The target is an indolepyruvate oxidoreductase from Ignisphaera, or possibly one domain of it. The site spans a helical surface and a neighbouring strand, which a 66-residue minibinder meets with helices and strands of its own.

Target sequence: MKIEIAVCGVGGQGVVTMSAVIGEICVRRGLNVVAAETHGMAQRMGSVEVFVRIGDVEAPLISPASADYVVALEMVEALRGVRYLKRCGWILVSNIYIPPPGSDRVPSRRQVIELLSKLPIKMIVIDVEEIINRLEDPRVVNMAMLGALLSFKDISKILPIDVAEDVVQGMLGSVNREALAMGYRQALEKMNNGNGIYVSNVCTYSTAPSSNQG

Starting binder: DVDEKIKNLLEYLDSVDYESISLEKYEEILDGFRVLFRPEDDDVTVYYRGPGKPVKIEKFRQPYRR

Structure prediction before any mutation:
């Protein structure tokens, strides 16, 4: 068994913390896990990427276009991180939008979604802004997105939500555990009703289709 | 102009036959996003974490070319 996850975002969003939580769940489950991370050096709000490989793996880096899942904590970083996603893999995109200060050369939120929707991939957009507003804590972006990831069947069978909640409670406290639960439930709801789901026609026969609407 | 560049890119992506495209060409398309929308000129620090304690690994610029 092998599952490969790439996580991308900007500094301060807790990309590395997400990999630490996944690692702790894996330890509790007796699963082999290897992780690696990258940082941009030029800026305070630079790109951060983490690669998490679970199961029968040795090397830390994910080959281009080979990850089963990409989790993007920030919208523009999703365009940078999609290169790691295998064809018809899932990209989970946070609606958090943090363009670099003074830069007018970045795509809008809508343009990010349009560009990604042209690729032979599957995409779910998570309304993390709603979660942040309800919990009044902008630091929970990473746990909301981890919750969404844990809703996927092949992830939940190796990283059960109840184990994840216990780990998050112990490492990060109750607000982060609530964010995890909210992201998990939102992703399940979106998979059921199709809101925020984008599946390429190339991918329709590889998974159960979703009822997507624009 | 960013909006014109994105319009042209969307038109190009609509023209691609993803069922016949080579992996190399597909990777070039994806790398284009990375270059266009937050180019990086900087070194990258990579950390390796196995089961147990994290270990810092030296940065890679060309992980799969050699």
């Amino acid at each position: 068994m092998k599952i490969e996850i790439a996580v991308c975002g900007v500094g301060g969003q807790g990309v590395v913390t997400m990999s630490a939580v996944i690692g702790e769940i894996c330890v509790r489950r007796g699963l082999n896990v290897v992780a690696a991370e990258t940082h941009g050096m030029a800026q305070r709000m630079g790109s951060v990427e983490v690669f998490v490989r679970i199961g029968d793996v040795e090397a830390p880096l994910i080959s281009p276009a080979s990850a089963d899942y990409v989790v993007a904590l920030e919208m523009v970083e999703a365009l940078r991180g999609v290169r790691y996603l295998k064809r018809c893999g899932w990209i989970l995109v946070s609606n958090i939008y943090i363009p670099p200060p003074g830069s007018d050369r970045v795509p809008s939120r809508r343009q990010v979604i349009e560009l990604l929707s042209k690729l032979p991939i599957k995409m779910i957009v998570i309304d993390v802004e709603e979660i942040i507003n309800r919990l009044e804590d902008p630091r929970v972006v990473n746990m909301a997105m981890l919750g969404a990831l844990l809703s996927f069947k092949d992830i939940s069978k190796i990283l059960p939500i109840d184990v994840a909640e216990d780990v998050v409670q112990g490492m990060l406290g109750s607000v982060n555990r609530e964010a995890l639960a909210m992201g998990y439930r939102q992703a399940l709801e979106k998979m059921n009703n199709g809101n925020g789901i984008y599946v390429s026609n190339v991918c329709t026969y590889s998974t159960a289709p979703s009822s997507n609407q624009g | 102009d960013v909006d014109e560049k994105i319009k042209n890119l969307l038109e190009y992506l609509d023209s691609v036959d993803y069922e016949s495209i080579s992996l190399e060409k597909y990777e070039e398309i994806l790398d284009g996003f990375r270059v266009l929308f937050r180019p990086e000129d900087d070194d990258v620090t990579v950390y390796y974490r196995g089961p147990g304690k994290p270990v810092k690994i030296e940065k890679f610029r060309q992980p799969y070319r050699r």

All structures and changes in binding here are computed, and none is measured. Each variant is built on and compared with the template, the best design so far. Edited residues are the binder's, and the partners they touch are the target's.

What happens with phenylalanine in place of Arg34 and lysine in place of Gly50? Predicted affinity hardly moves, so the template stays. Position 34 escapes the like charges of target Arg80 and Arg83 but gives up a salt bridge to Glu49, while Lys50 finds one with Glu58. These effects may cancel.

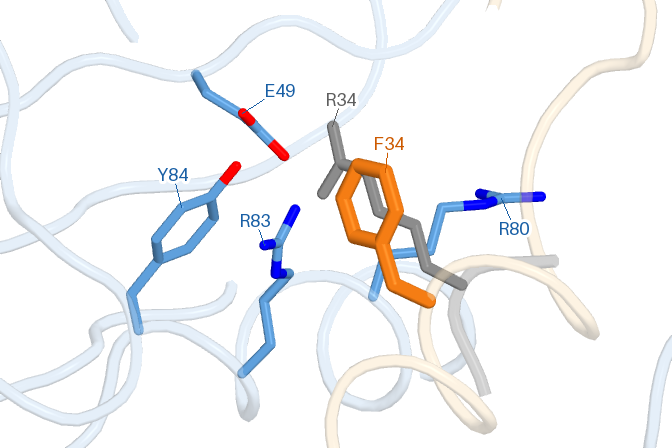
Phenylalanine (orange) in place of Arg34 (gray), with target Glu49, Arg80 and Arg83 (blue). Each close-up shows one of several predicted models, with close polar atoms joined by dashes; the discussion ignores those that don't recur across predictions.

How about valine in place of Ile6 and tyrosine in place of Arg49? Again little change is predicted, and neither is kept. Valine touches the same Pro107, Gln111 and Leu115 as isoleucine. Tyrosine stays against Ala35 but loses the backbone hydrogen bond there and the contact with Ala20.

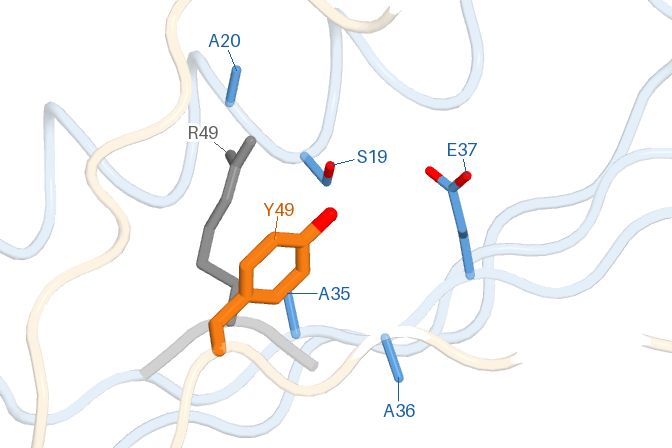
Tyrosine in place of Arg49, with target Ala20 and Ala35.

What would you expect from arginine in place of Leu10 and asparagine in place of Asp31? The result is a predicted loss. Leu10 lies against Glu114, Leu115 and Lys118, and Asp31 pairs with Arg83. The variant cannot be placed reliably, so we can only infer that the hydrophobic contact, the salt bridge or both are missed.

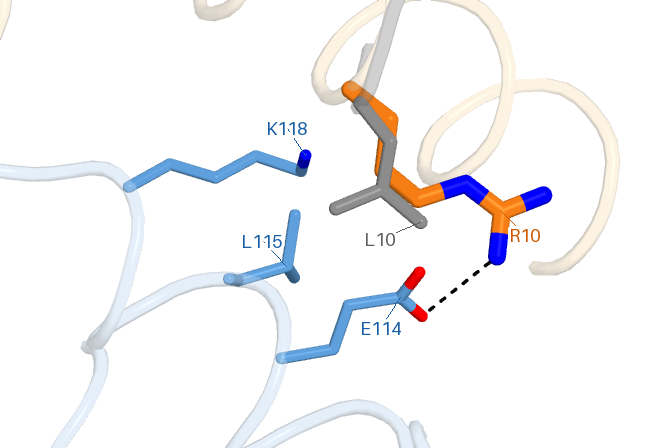
Arginine in place of Leu10, with target Glu114, Leu115 and Lys118.

And leucine in place of Glu27, with glutamine in place of Leu30? This pair is also expected to reduce affinity. In the template, Glu27 touches Pro64 and Leu30 rests on Arg83 and Leu119. A polar amide may suit that patch poorly, but the new geometry is too uncertain to tell.

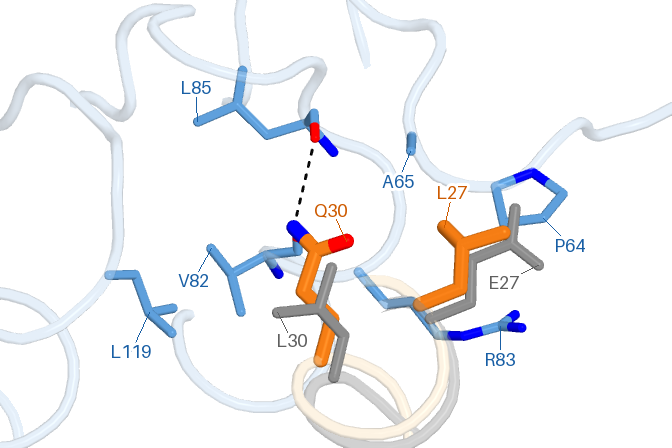
Glutamine in place of Leu30 and leucine in place of Glu27, with target Pro64, Arg83 and Leu119.

What follows from proline in place of Tyr18 and tyrosine in place of Leu23? A loss is predicted. Proline keeps the backbone hydrogen bond to Arg87 but trades Leu119 and Pro120 for Val202. Position 23, previously unengaged, bonds to the backbone of Ala65. That may not repay the lost aromatic packing and binder Asp31's broken salt bridge.

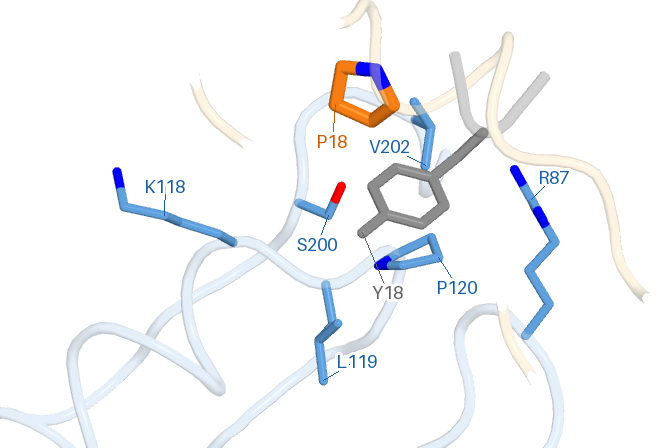
Proline in place of Tyr18, with target Arg87, Leu119, Pro120 and Val202.

Where does glutamate in place of Leu13, with arginine in place of Tyr64, take us? To a predicted loss. Leucine touches Lys118 and tyrosine touches target Pro64, whereas neither replacement holds a lasting contact. Putting an acid near a lysine does not guarantee a salt bridge.

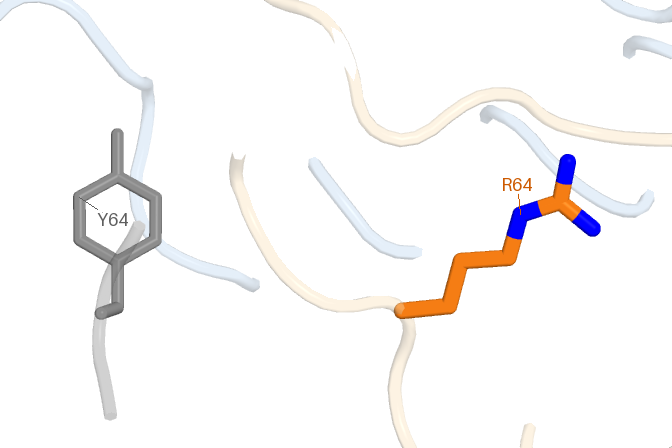
Arginine in place of Tyr64, with the old binder overlaid on the new pose and no target residue near enough to draw.

What if valine in place of Ile6 comes with proline in place of Arg38? This brings a predicted gain and becomes the template. Valine again preserves its contacts. Proline retains the backbone hydrogen bond to Arg80 but surrenders salt bridges to Glu74 and Glu77. The binder shifts, and its Pro39 now meets target Arg80. A stiffer loop may help, though neither edit is tested alone.

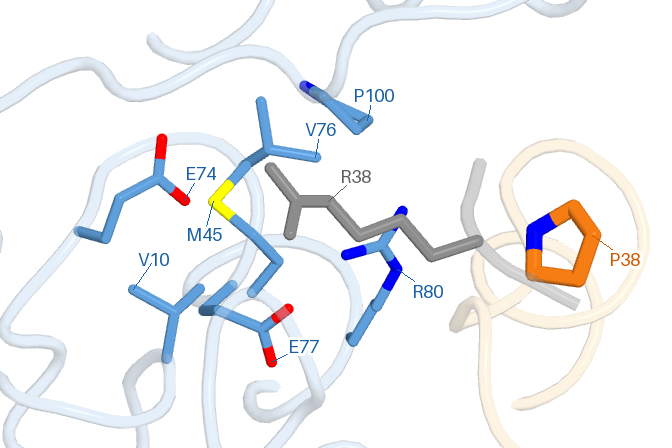
Proline in place of Arg38, with target Glu74, Glu77 and Arg80.

How does a variant fare with histidine in place of Phe37 and valine in place of Asp42? It is expected to enhance affinity, and both edits carry forward. As the binder shifts again, position 37 leaves Pro107 for Val76 and Arg80, hydrogen bonding to the latter. Valine settles against target Thr38 and His39, where aspartate has no stable partner. Its preference for strands may contribute.

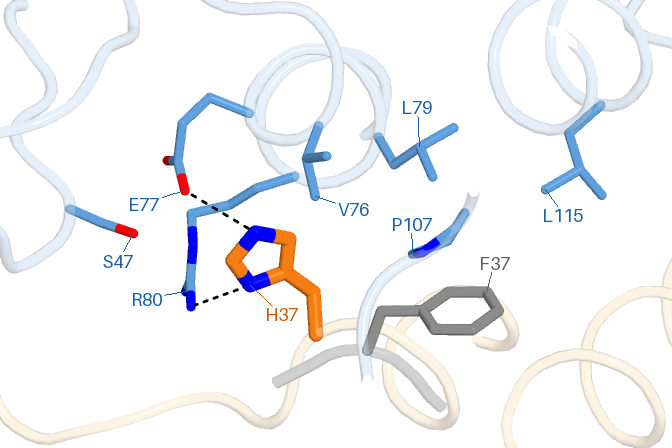
Histidine in place of Phe37, with target Val76, Arg80 and Pro107.

What about methionine in place of Phe33 and asparagine in place of Thr45? Predicted affinity falls. Methionine keeps Leu79, Leu115 and Leu119 and adds Val82, while asparagine keeps the backbone bond to Glu37. These contacts do not explain the loss, although binder Tyr26 and His37 each lose a hydrogen bond.

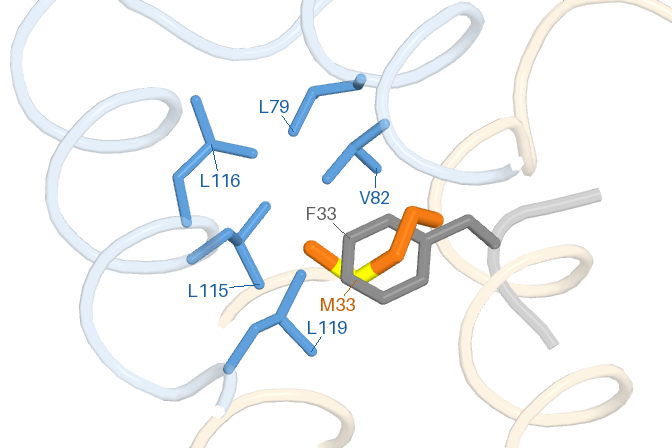
Methionine in place of Phe33, with target Leu79, Val82, Leu115 and Leu119.

What comes of phenylalanine in place of His37 and tyrosine in place of Arg49? The prediction is roughly level, and the template stands. Phenylalanine exchanges the hydrogen bond to Arg80 for contact with Leu79. Tyrosine loses the Glu24 salt bridge but still lies on Gly23 and Val33. Neither polar interaction therefore seems essential.

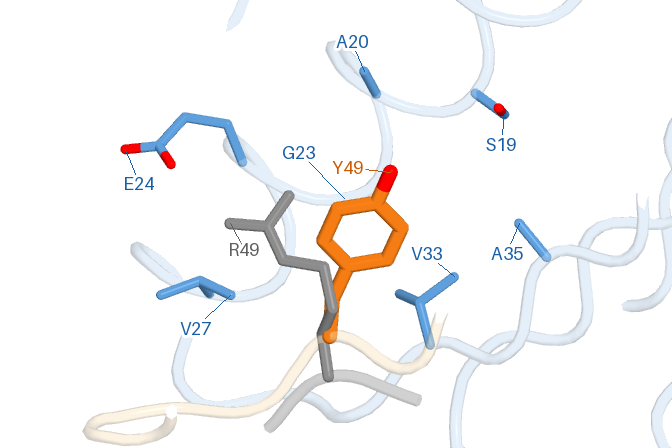
Tyrosine in place of Arg49, with target Gly23, Glu24 and Val33.

How would you judge glutamate in place of Leu13 with tyrosine in place of His37? The predicted loss is large. Position 13 again lets go of Lys118. Tyrosine leaves Val76 and reaches Met45, Gly46 and Ser47, and the binder moves, its first helix losing target Pro107. Both variants carrying Glu13 fare poorly, which casts suspicion on it without clearing its companions.

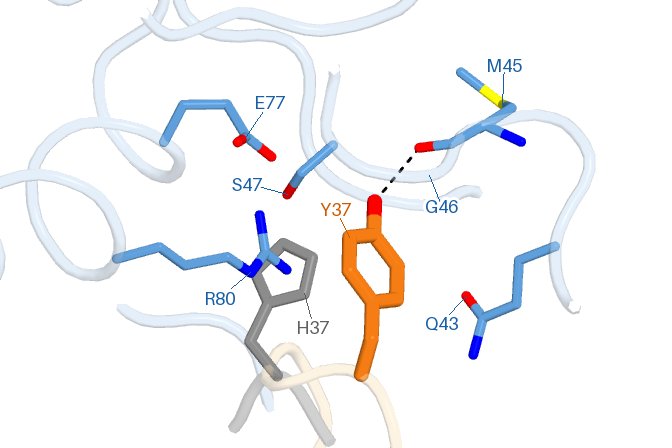
Tyrosine in place of His37, with target Met45, Ser47 and Arg80 and the old binder overlaid on the new pose.

And arginine in place of Tyr18, with leucine in place of Ile21? Expected affinity is about the same, so neither is adopted. Position 18 moves from Pro120 to Lys118, bonding to its backbone. Leucine keeps the backbone bond to Arg87 and takes over contact with Pro120, perhaps compensating.

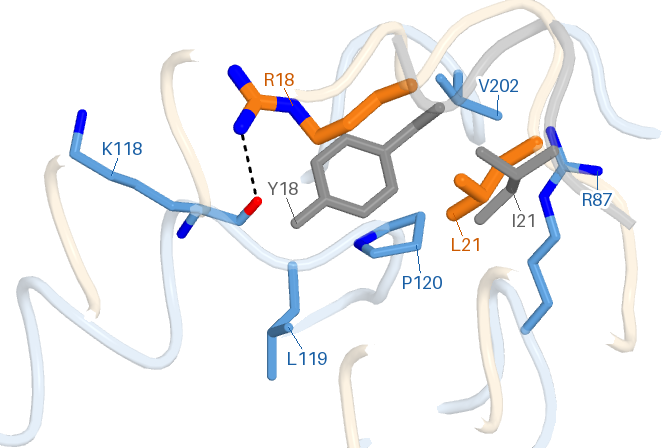
Arginine in place of Tyr18 and leucine in place of Ile21, with target Arg87, Lys118 and Pro120.

What do glutamate in place of Arg49 and valine in place of Pro51 do? They are expected to reduce affinity. Valine touches Gly30 as proline does. Glutamate keeps the backbone bond to Val33 but loses the Glu24 salt bridge and the packing against Gly23, Val27 and Val33. Since tyrosine appears tolerated here, lost packing or an acid near Glu24 is a likelier cause than the missing bridge.

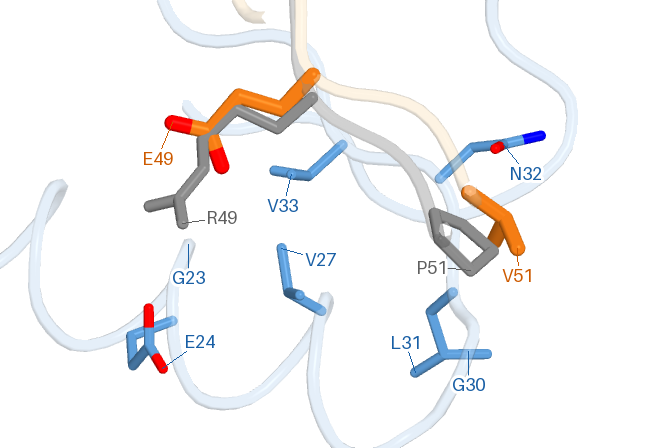
Glutamate in place of Arg49 and valine in place of Pro51, with target Glu24, Val27, Gly30 and Val33.

What happens when phenylalanine in place of Arg34 accompanies alanine in place of Val46? A gain is predicted, and this becomes the template. Phenylalanine rests against Arg83, plausibly relieving repulsion between arginines. Alanine keeps Ala36 and Pro60, and its smaller size may let binder Val44 and Gln62 reach target Leu61. The earlier pair containing Phe34 is neutral, so the credit cannot go to that edit alone.

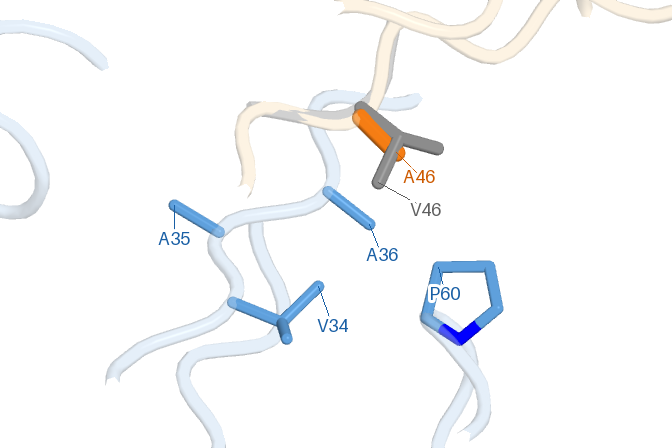
Alanine in place of Val46, with target Ala36 and Pro60.

How about lysine in place of Asp43 and proline in place of Arg65? Here we get a predicted loss. Lysine preserves the backbone bond to His39 and adds contact with Met41, while position 65 has no regular partner either way. The contacts offer no clear reason.

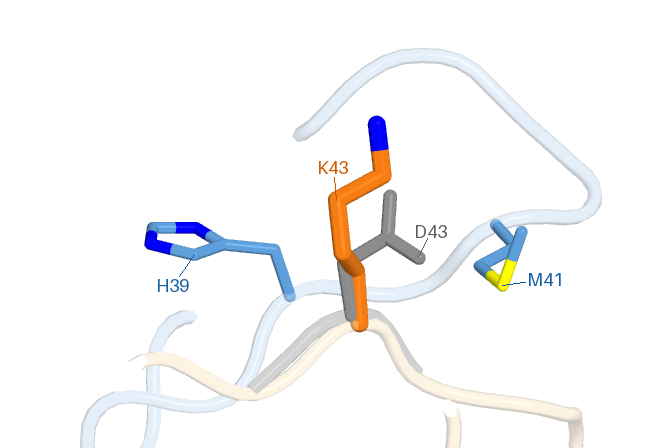
Lysine in place of Asp43, with target His39 and Met41.

What would valine in place of Phe33 and tyrosine in place of Ala46 do? They are expected to reduce affinity sharply. Valine holds Leu79 and Leu119 but no longer reaches Leu115. Tyrosine adds Leu61 to Ala36 and Pro60. One site may be underfilled and the other crowded, though the pair cannot separate these effects.

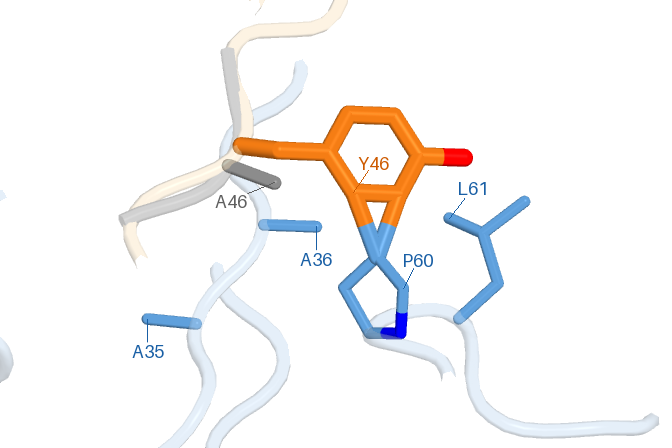
Tyrosine in place of Ala46, with target Ala36, Pro60 and Leu61.

The best design overall carries Val6, Phe34, His37, Pro38, Val42 and Ala46, with a confidently modelled interface and a large predicted gain over the start.

Final binder: DVDEKVKNLLEYLDSVDYESISLEKYEEILDGFFVLHPPEDVDVTAYYRGPGKPVKIEKFRQPYRR

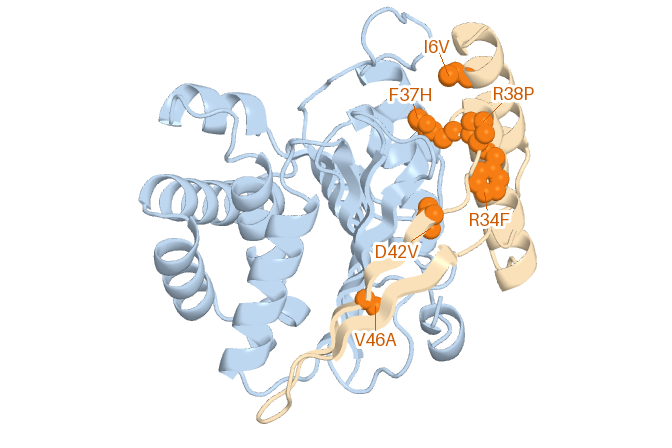
The final complex, with the target pale blue, the binder pale orange and side chains that differ from the start as orange spheres.

So what does this target want? The predictions favor hydrophobic side chains at binder positions 6, 10, 13, 30 and 33, covering the surface around target Leu115, Lys118 and Leu119, with phenylalanine preferred at 33. Beside target Arg83, they favor binder Asp31 and an uncharged Phe34, followed by a loop with histidine or phenylalanine at 37 and proline at 38. The binder's strand pairs backbone to backbone along target Val33 to Met41, and fares best with valine at 42, a small residue at 46, and arginine or tyrosine at 49. Because the edits come in pairs, the warnings are inferences too: avoid polar or charged replacements for the helical leucines, tyrosine at 37, bulk at 46 and an acid at 49.